Reviewing a designed minibinder against a MarR family transcriptional regulator

The most distinctive residue of this site is an arginine that takes two different kinds of contact from the binder: backbone hydrogen bonds and side-chain packing. It belongs to a MarR family transcriptional regulator from Hyphomicrobiales, a member of a well-known family of DNA-binding proteins that control gene expression. The binder is a helical minibinder of 88 residues. Every structure and every outcome described here is computed, and none has been tested in the laboratory.

Target sequence: MRSEDMKRTMTPGGEAAGKLIYEVLRLHGRLIAAGDALMADLGLSSARWQVLGTVAASGRPLTVPDLSRILGQSRQSLQRLVNEMVGDGLLRFTDNPGHRRSPFVEPTEAGRLLHVEVEARRIPWTEGIASRLGDVDTLAAVRTLARLRAVLERG
Starting design: MTEKEQKELYEKEMKKIYKKSLYYLNKYKKKNPGASAEKKYIFFYLYSEYEIDKFFLINNPSEKDKKLIREIYSKYFEKVKKEVEENA

Predicted starting complex, target first:
């Protein structure tokens, strides 16, 4: 069966879902590169500032397994990254009485201050993006992407 | 935490989300003075869904608790729908 014959078996919804997935994959690389460039003078990769932002803004203590679930990255990669950030004095481990093998990850004072600098750069950047997009269209896109994430988590 | 205490926490957190969503709806209305009642409600709905989904992602509640949270929040959807329709 040739490639063109297989494409004729797709529904319009299936074709649209494929286009959505491909666009997300293309966008991922550009978002990582943009984040790296935005934070370059702070010495923060996109991965590091996402971890820092998540622990600083979550409103409750988080573990590495929590971060893996929230950020959609492997536990092994995040454990290594968190250990590096602890060694750099940005994060610290604190006791988790409910699960001693999974300590809480919290920002240090230095990490908290760095997060303020991150937000000072991130906010104008996202405001600049928002000025080029419609508010309702942007929120509708967020809803669709969150549903895709939920589908992938179940399946 | 007891089930009663857990429900009270969800009620408090959903009220915070409601207030935040209402704040941004008011900003949207100022930016878009000609927006229809439908557009105003759609904005509030989508913003609230984003905040609720973020709450689920951070706190990882059970499926039972997600249903409870959605039930708690449903009154805010109804309230805002009526308000934007009455002011149309």
């Amino acid at each position: 069966m040739r490639s063109e014959d297989m494409k004729r078996t797709m529904t319009p919804g299936g074709e649209a879902a494929g286009k959505l997935i491909y666009e997300v994959l293309r966008l991922h690389g550009r978002l990582i590169a943009a984040g790296d460039a935005l934070m370059a003078d702070l010495g923060l990769s996109s991965a590091r500032w996402q971890v820092l932002g998540t622990v600083a803004a979550s409103g409750r203590p988080l573990t590495v397994p929590d971060l893996s679930r929230i950020l959609g990255q492997s536990r092994q990669s995040l454990q290594r990254l968190v250990n590096e950030m602890v060694g750099d004095g940005l994060l610290r481990f604190t006791d988790n009485p409910g699960h001693r093998r999974s300590p809480f990850v919290e920002p240090t004072e230095a990490g908290r201050l760095l997060h303020v600098e991150v937000e000072a750069r991130r906010i104008p950047w996202t405001e600049g993006i928002a000025s080029r997009l419609g508010d309702v269209d942007t929120l509708a896109a967020v809803r669709t992407l969150a549903r895709l994430r939920a589908v992938l988590e179940r399946g | 935490m007891t089930e009663k205490e857990q429900k009270e926490l969800y009620e408090k957190e959903m009220k915070k989300i409601y207030k935040k969503s209402l704040y941004y709806l008011n900003k949207y209305k100022k930016k878009n003075p000609g927006a229809s009642a439908e557009k105003k409600y759609i904005f509030f709905y989508l913003y609230s869904e984003y905040e609720i989904d973020k709450f689920f992602l951070i706190n990882n509640p059970s499926e039972k608790d997600k249903k409870l949270i959605r039930e708690i929040y449903s009154k805010y959807f109804e309230k805002v729908k009526k308000e934007v329709e009455e002011n149309a």

The arginine is the target's Arg69. In the starting model it accepts the company of the binder's Leu57, through a backbone hydrogen bond, and of Asn60, through packing. Around it lies a mixed surface. The target's Ile70, Val136, Leu139, Ala140 and Val142 offer greasy patches, Arg143 and Arg149 bring positive charge, and Asp135 is an acid at one edge. The binder meets this surface mostly with its second helix, where Phe43, Tyr45, Leu46, Tyr47, Tyr50, Leu57 and Ile58 all make contact. Tyr28 and Lys31 on the first helix reach Val136 and Asp135. This design is the first baseline.

The first variant carries Asp53 to Trp, on the second helix. It is a much poorer predicted binder, and the baseline stays. Asp53 makes only a light contact with the target's Ala146, and with Trp there the modelling no longer settles on a reliable placement. A likely reason is size: a bulky aromatic ring replaces a small side chain right beside the target.

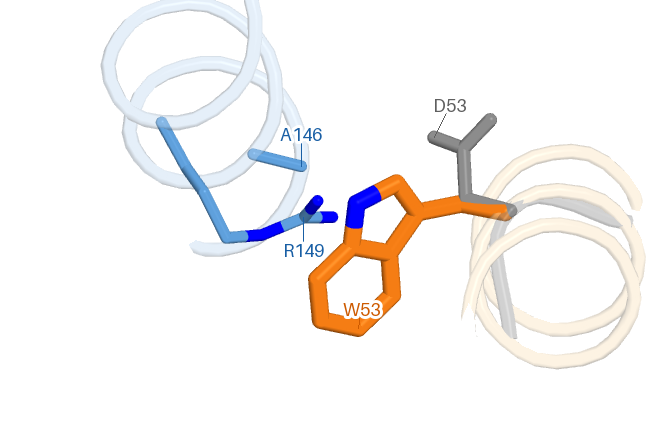
Asp53 to Trp, near the target's Ala146 and Arg149, laid onto the earlier design's pose, with the old side chain in gray, the new one in orange and target residues in blue. Dashes in these pictures mark polar contacts in a single prediction; the description keeps to bonds found in a majority of the models.

The next variant combines Tyr47 to Arg and Phe56 to Leu, both on the second helix. The modelled interface deteriorates badly, so the baseline is unchanged. Tyr47 packs against the target's Leu139, while Phe56 only grazes Arg69. Neither new side chain has a dependable position in the model. A charged Arg probably suits greasy Leu139 less well than an aromatic ring does, but the two changes come together and their shares can't be separated.

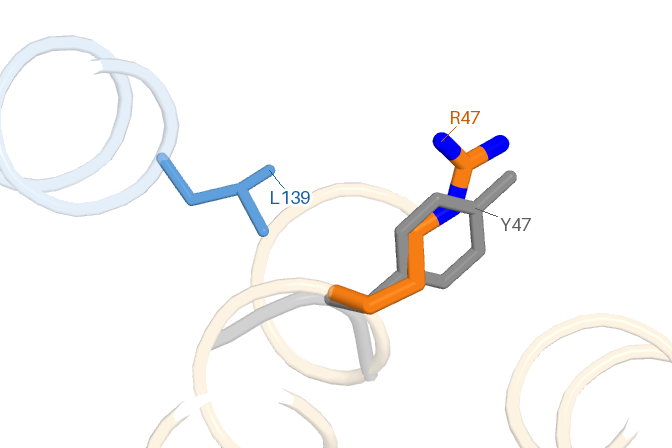
Tyr47 to Arg beside the target's Leu139, laid onto the earlier design's pose.

Tyr47 to Gln and Leu57 to Asp come next as a pair. This variant underperforms the baseline in silico, by a clear margin, and is set aside. Gln47 keeps only a faint contact with the target's Leu139. At position 57 the backbone hydrogen bond to Arg69 survives and Asp gains a salt bridge with Arg149, but the packing on Ile70 is gone. Tyr28 also picks up packing on Asp135. The new salt bridge apparently doesn't make up for the lost greasy contacts, though the pair leaves open which loss matters more.

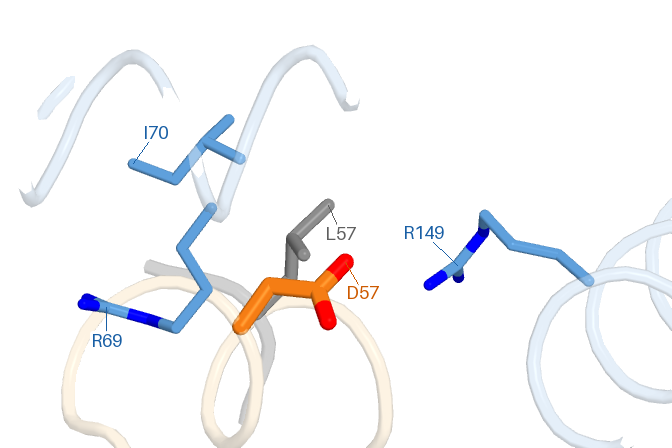
Leu57 to Asp, with the target's Arg69, Ile70 and Arg149.

Another pair follows: Phe43 to Glu on the second helix and Asn60 to His in the loop after it. Binding is predicted to be strongly impaired, and the baseline holds. Phe43 packs on the target's Val136 and Leu139, and Asn60 packs on Arg69; in the variant, neither position is modelled with confidence. Glu would put a negative charge against a greasy patch that also has Asp135 close by, which plausibly hurts, although the share due to His60 is unknown.

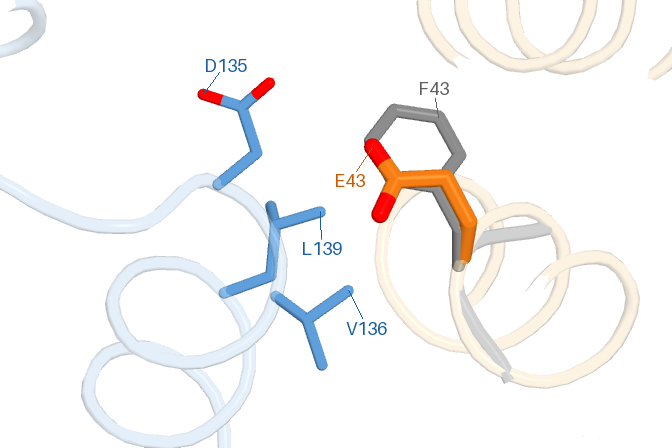
Phe43 to Glu, with the target's Asp135, Val136 and Leu139, laid onto the earlier design's pose.

Lys31 to Thr, on the first helix, is tried alone. The result is level with the baseline, which is kept. Lys31 forms a salt bridge with the target's Asp135, and Thr31 makes no lasting contact at all. Tyr28, however, now packs on Asp135, which may help offset the lost charge pairing. In these predictions, then, the salt bridge looks dispensable.

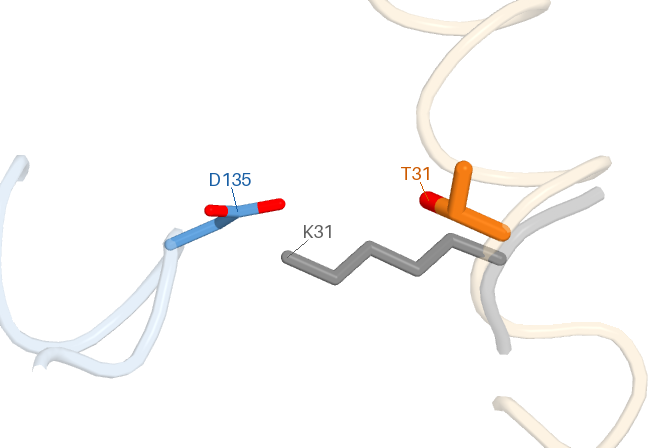
Lys31 to Thr, near the target's Asp135.

Leu57 to Ala isolates the side chain at that position of the second helix. It is a far poorer predicted binder, and the baseline remains. The backbone hydrogen bond to the target's Arg69 is still there, but the packing on Ile70 disappears, and neighboring Ile58 loses its packing on Ser58. Since the backbone contact persists, the likely cost is the greasy bulk that Leu provides and Ala lacks.

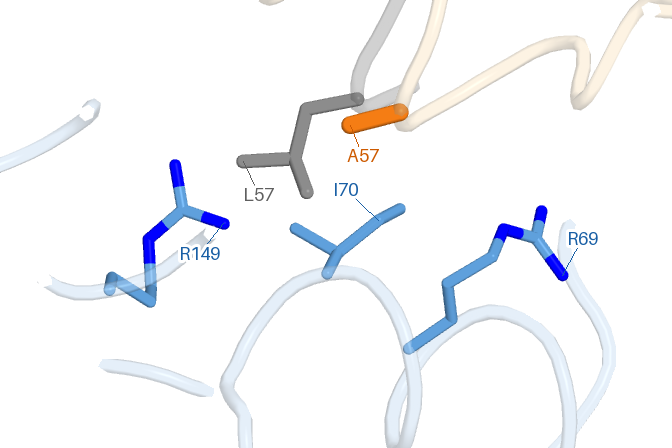
Leu57 to Ala, with the target's Arg69, Ile70 and Arg149.

Tyr50 to Phe, also on the second helix, removes a single hydroxyl group. The prediction hardly moves, and the baseline is retained. Both side chains pack on the target's Val142. The hydroxyl seems to add little here, as expected against a purely greasy partner.

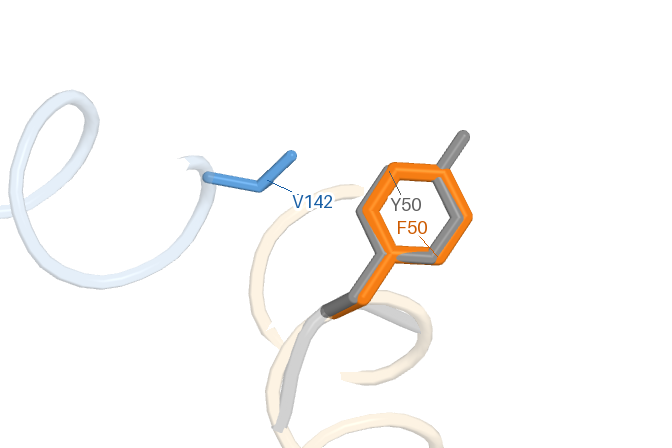
Tyr50 to Phe, beside the target's Val142.

Asn60 to Gln lengthens a loop side chain by one carbon while keeping its chemistry. In silico it falls far below the baseline, which stays in place. Asn60 packs on the target's Arg69, whereas Gln60 comes without a trustworthy pose. With polarity unchanged, the extra length is the natural suspect.

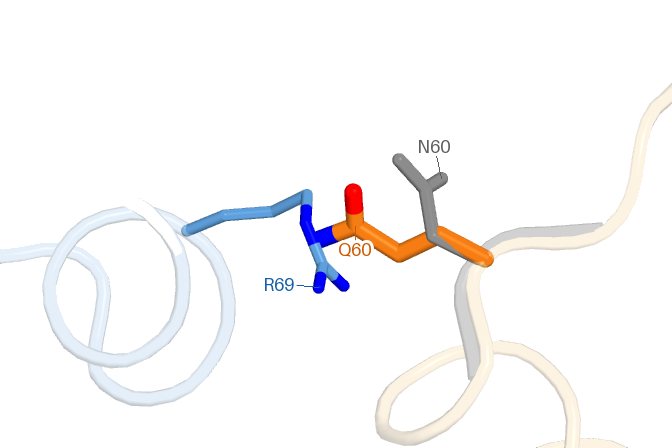
Asn60 to Gln, near the target's Arg69, laid onto the earlier design's pose.

Lys19 to Glu and Tyr24 to Phe are two changes on the first helix. Together they make a better predicted binder, and this variant becomes the new baseline. Neither position touches the target before or after. What changes is elsewhere: Tyr28 now packs on Asp135 and Lys39 packs on Val136. The contacts don't show how the two changes bring this about, nor which of them matters.

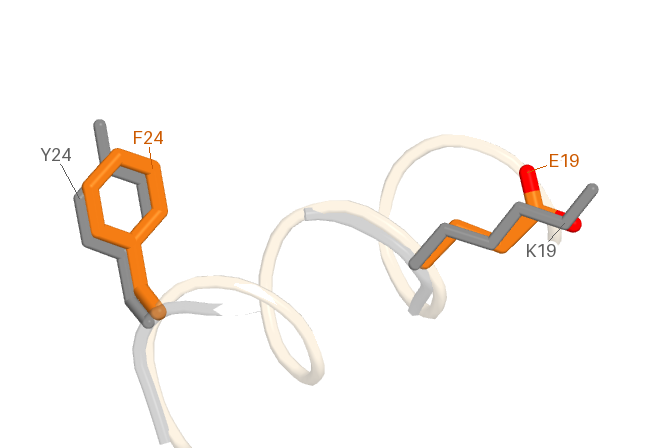
Lys19 to Glu and Tyr24 to Phe, with no target residue close enough to be drawn.

On this new baseline, Phe43 to Tyr is paired with Leu57 to Asp. The modelled interface becomes much worse, and the pair is not kept. Tyr43 still packs on the target's Val136 and Leu139 but loses Asp135. Asp57 keeps the backbone hydrogen bond to Arg69 and trades packing on Ile70 and Arg149 for a salt bridge with Arg149. Lost greasy contact at position 57 is a reasonable explanation, but the contribution of Tyr43 isn't isolated.

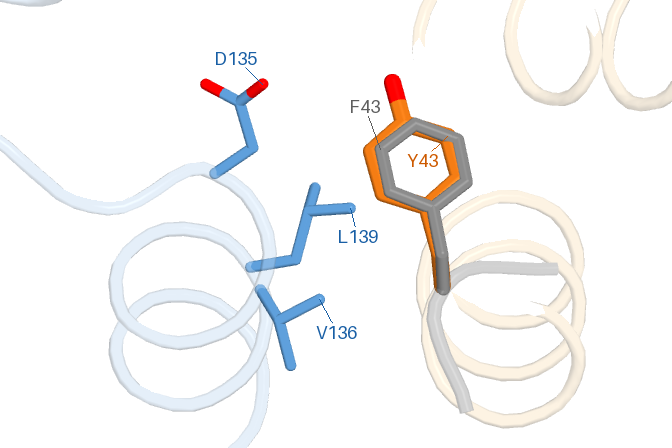
Phe43 to Tyr, with the target's Asp135, Val136 and Leu139.

Leu57 to Ile and Ile58 to Ser change two neighbors at the end of the second helix. The variant is predicted to bind far less well, leaving the baseline as it was. Leu57 packs on the target's Ile70 and Arg149, and Ile58 packs on Ser58, Arg60 and Ile70; both also offer backbone hydrogen bonds. The model places neither replacement reliably. Small, polar Ser gives up greasy surface, which may contribute, but the effect of Ile57 can't be told apart from it.

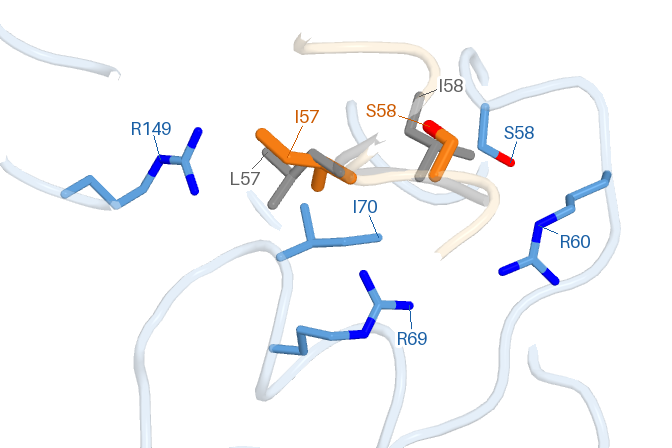
Leu57 to Ile and Ile58 to Ser, with the target's Ser58, Arg60, Arg69, Ile70 and Arg149, laid onto the earlier design's pose.

Tyr50 to Val replaces an aromatic ring on the second helix with a compact greasy side chain. This variant outperforms in silico and is the new baseline. Val50 keeps the packing on the target's Val142 and adds packing on Arg143, while Lys39 loses Val136 and Leu46 loses Arg143. A smaller greasy side chain may simply fit this spot better.

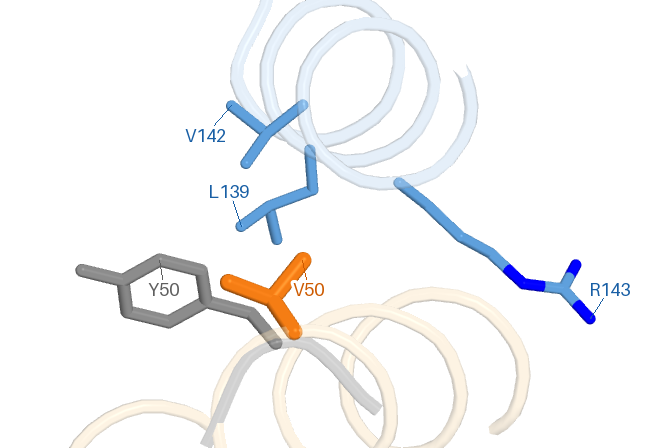
Tyr50 to Val, with the target's Leu139, Val142 and Arg143.

Asn60 to Asp swaps a neutral loop side chain for a charged one of nearly the same size. It scores no real gain or loss, and the baseline is kept. Asp60 still packs on the target's Arg69 and adds a salt bridge to it, while Tyr45 loses its packing on Arg143. That loss may cancel the benefit of the added charge pairing.

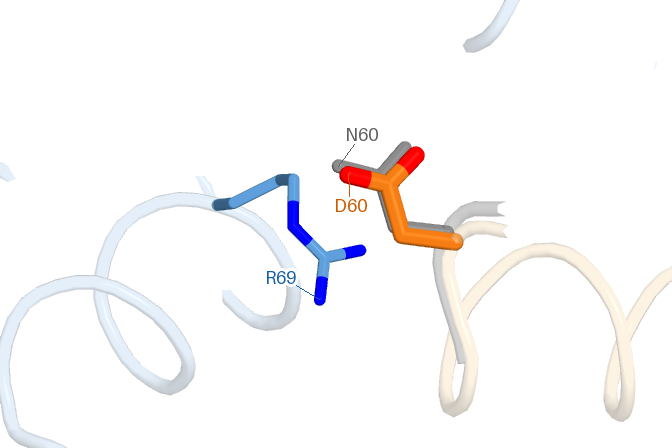
Asn60 to Asp, beside the target's Arg69.

Leu46 to Val and Tyr47 to Leu alter adjacent positions on the second helix. The outcome is a large predicted loss, so the baseline carries on. Val46 keeps Leu139 and gains Arg143 but gives up Ala140, and Leu47 still packs on Leu139. Further away, Tyr28 loses Asp135, and Tyr45 loses both its hydrogen bond to Arg143 and its packing there. The reduced side-chain bulk may unsettle these neighbors, though neither change is tested alone.

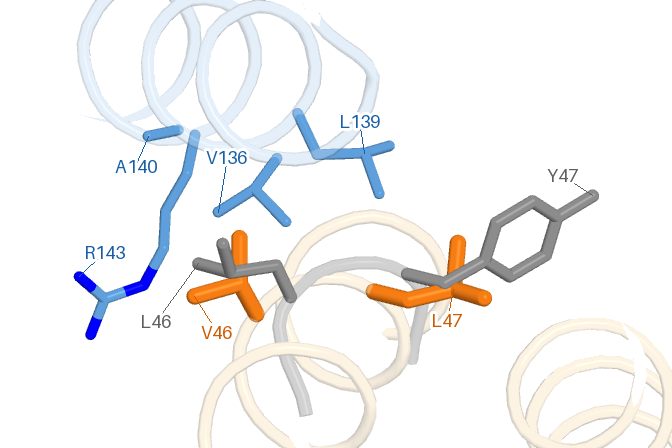
Leu46 to Val and Tyr47 to Leu, with the target's Val136, Leu139, Ala140 and Arg143.

Phe43 to Tyr with Leu57 to Asp returns, now alongside Val50. Again the variant is a far poorer predicted binder, and the baseline doesn't change. This time Tyr43 keeps all of Phe43's packing, on Asp135, Val136 and Leu139. Asp57 again gains a salt bridge with Arg149 and loses the packing on Ile70, and Ile58 loses its contacts with Arg69 and Ile70. With the contacts at position 43 intact, suspicion leans toward Asp57, without proof.

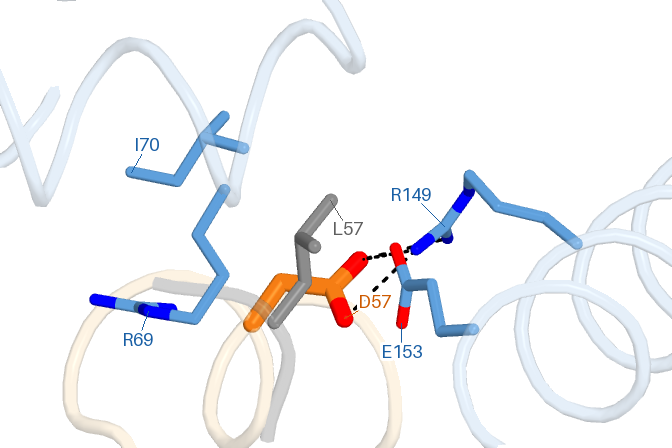
Leu57 to Asp, with the target's Arg69, Ile70, Arg149 and Glu153.

Ile58 to Val trims one carbon from a greasy side chain on the second helix. The prediction is about even with the baseline, which stays. Val58 keeps the backbone hydrogen bond to the target's Arg60 but loses the one to Arg69 and the packing on Ile70, while Leu46 gains packing on Arg143. Val is still greasy and only slightly smaller, which fits so mild an effect.

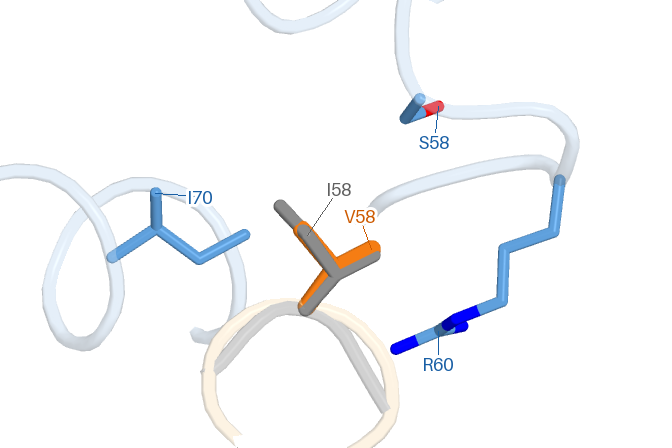
Ile58 to Val, with the target's Ser58, Arg60 and Ile70.

Val50 to Trp puts the largest side chain where the compact one sits. The modelled interface deteriorates severely, and the change is not adopted. Val50 packs on the target's Val142 and Arg143; Trp50 has no position the model can vouch for. Trp is greasy too, so excess size is the likelier problem.

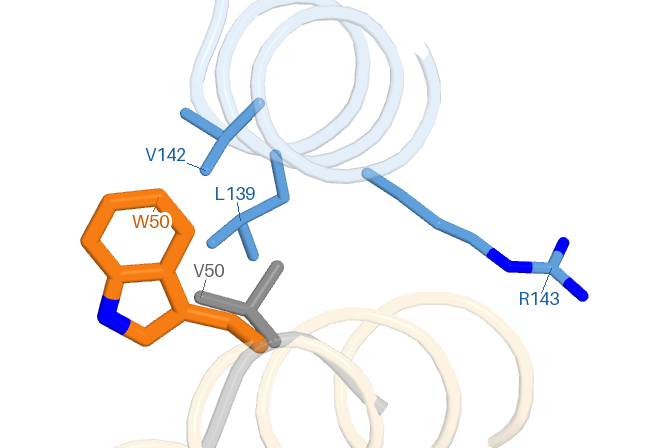
Val50 to Trp, with the target's Leu139, Val142 and Arg143, laid onto the earlier design's pose.

The best design overall is therefore the one with Lys19 to Glu, Tyr24 to Phe and Tyr50 to Val, and it is predicted to be far better than the starting design.

Final design: MTEKEQKELYEKEMKKIYEKSLYFLNKYKKKNPGASAEKKYIFFYLYSEVEIDKFFLINNPSEKDKKLIREIYSKYFEKVKKEVEENA

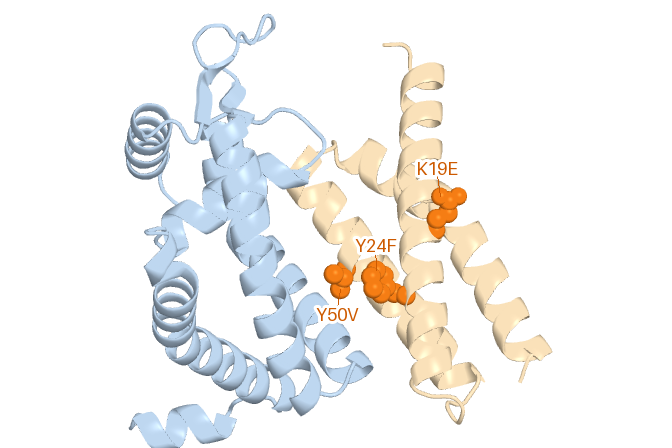
The whole final complex, with the target in pale blue, the binder in pale orange and the side chains that differ from the start as orange spheres.

The predictions favor a binder whose second helix lays a greasy face on this target. Position 57 has the clearest requirement: Leu, packing on the target's Ile70, since Ala alone is costly and Asp fails in every pairing despite its salt bridge with Arg149. Position 50 favors a compact greasy side chain against Val142 and Arg143; Tyr and Phe are tolerated, and Trp is best avoided. Position 58 accepts Ile or Val. In the loop, position 60 favors a short side chain, Asn or Asp, against Arg69, and Gln is one to avoid.

Phe43, Leu46 and Tyr47 are best left as they are, facing Val136, Leu139 and Ala140. Every variant that alters them is predicted to be worse, but always with a second change, so the demand at each is less certain. Bulk at position 53 is also a risk. Lys31 is optional, despite its salt bridge with Asp135.

The target's arginines invite acidic partners, and in the final model Glu49 pairs with Arg143 and Glu63 with Arg154. Lys66, by contrast, sits near Arg154 with the same charge, so a neutral or acidic residue there is a reasonable idea that remains untried. The broader lesson is that added charge doesn't replace greasy contact: a salt bridge gained at the cost of packing on Ile70 is not a trade these predictions favor.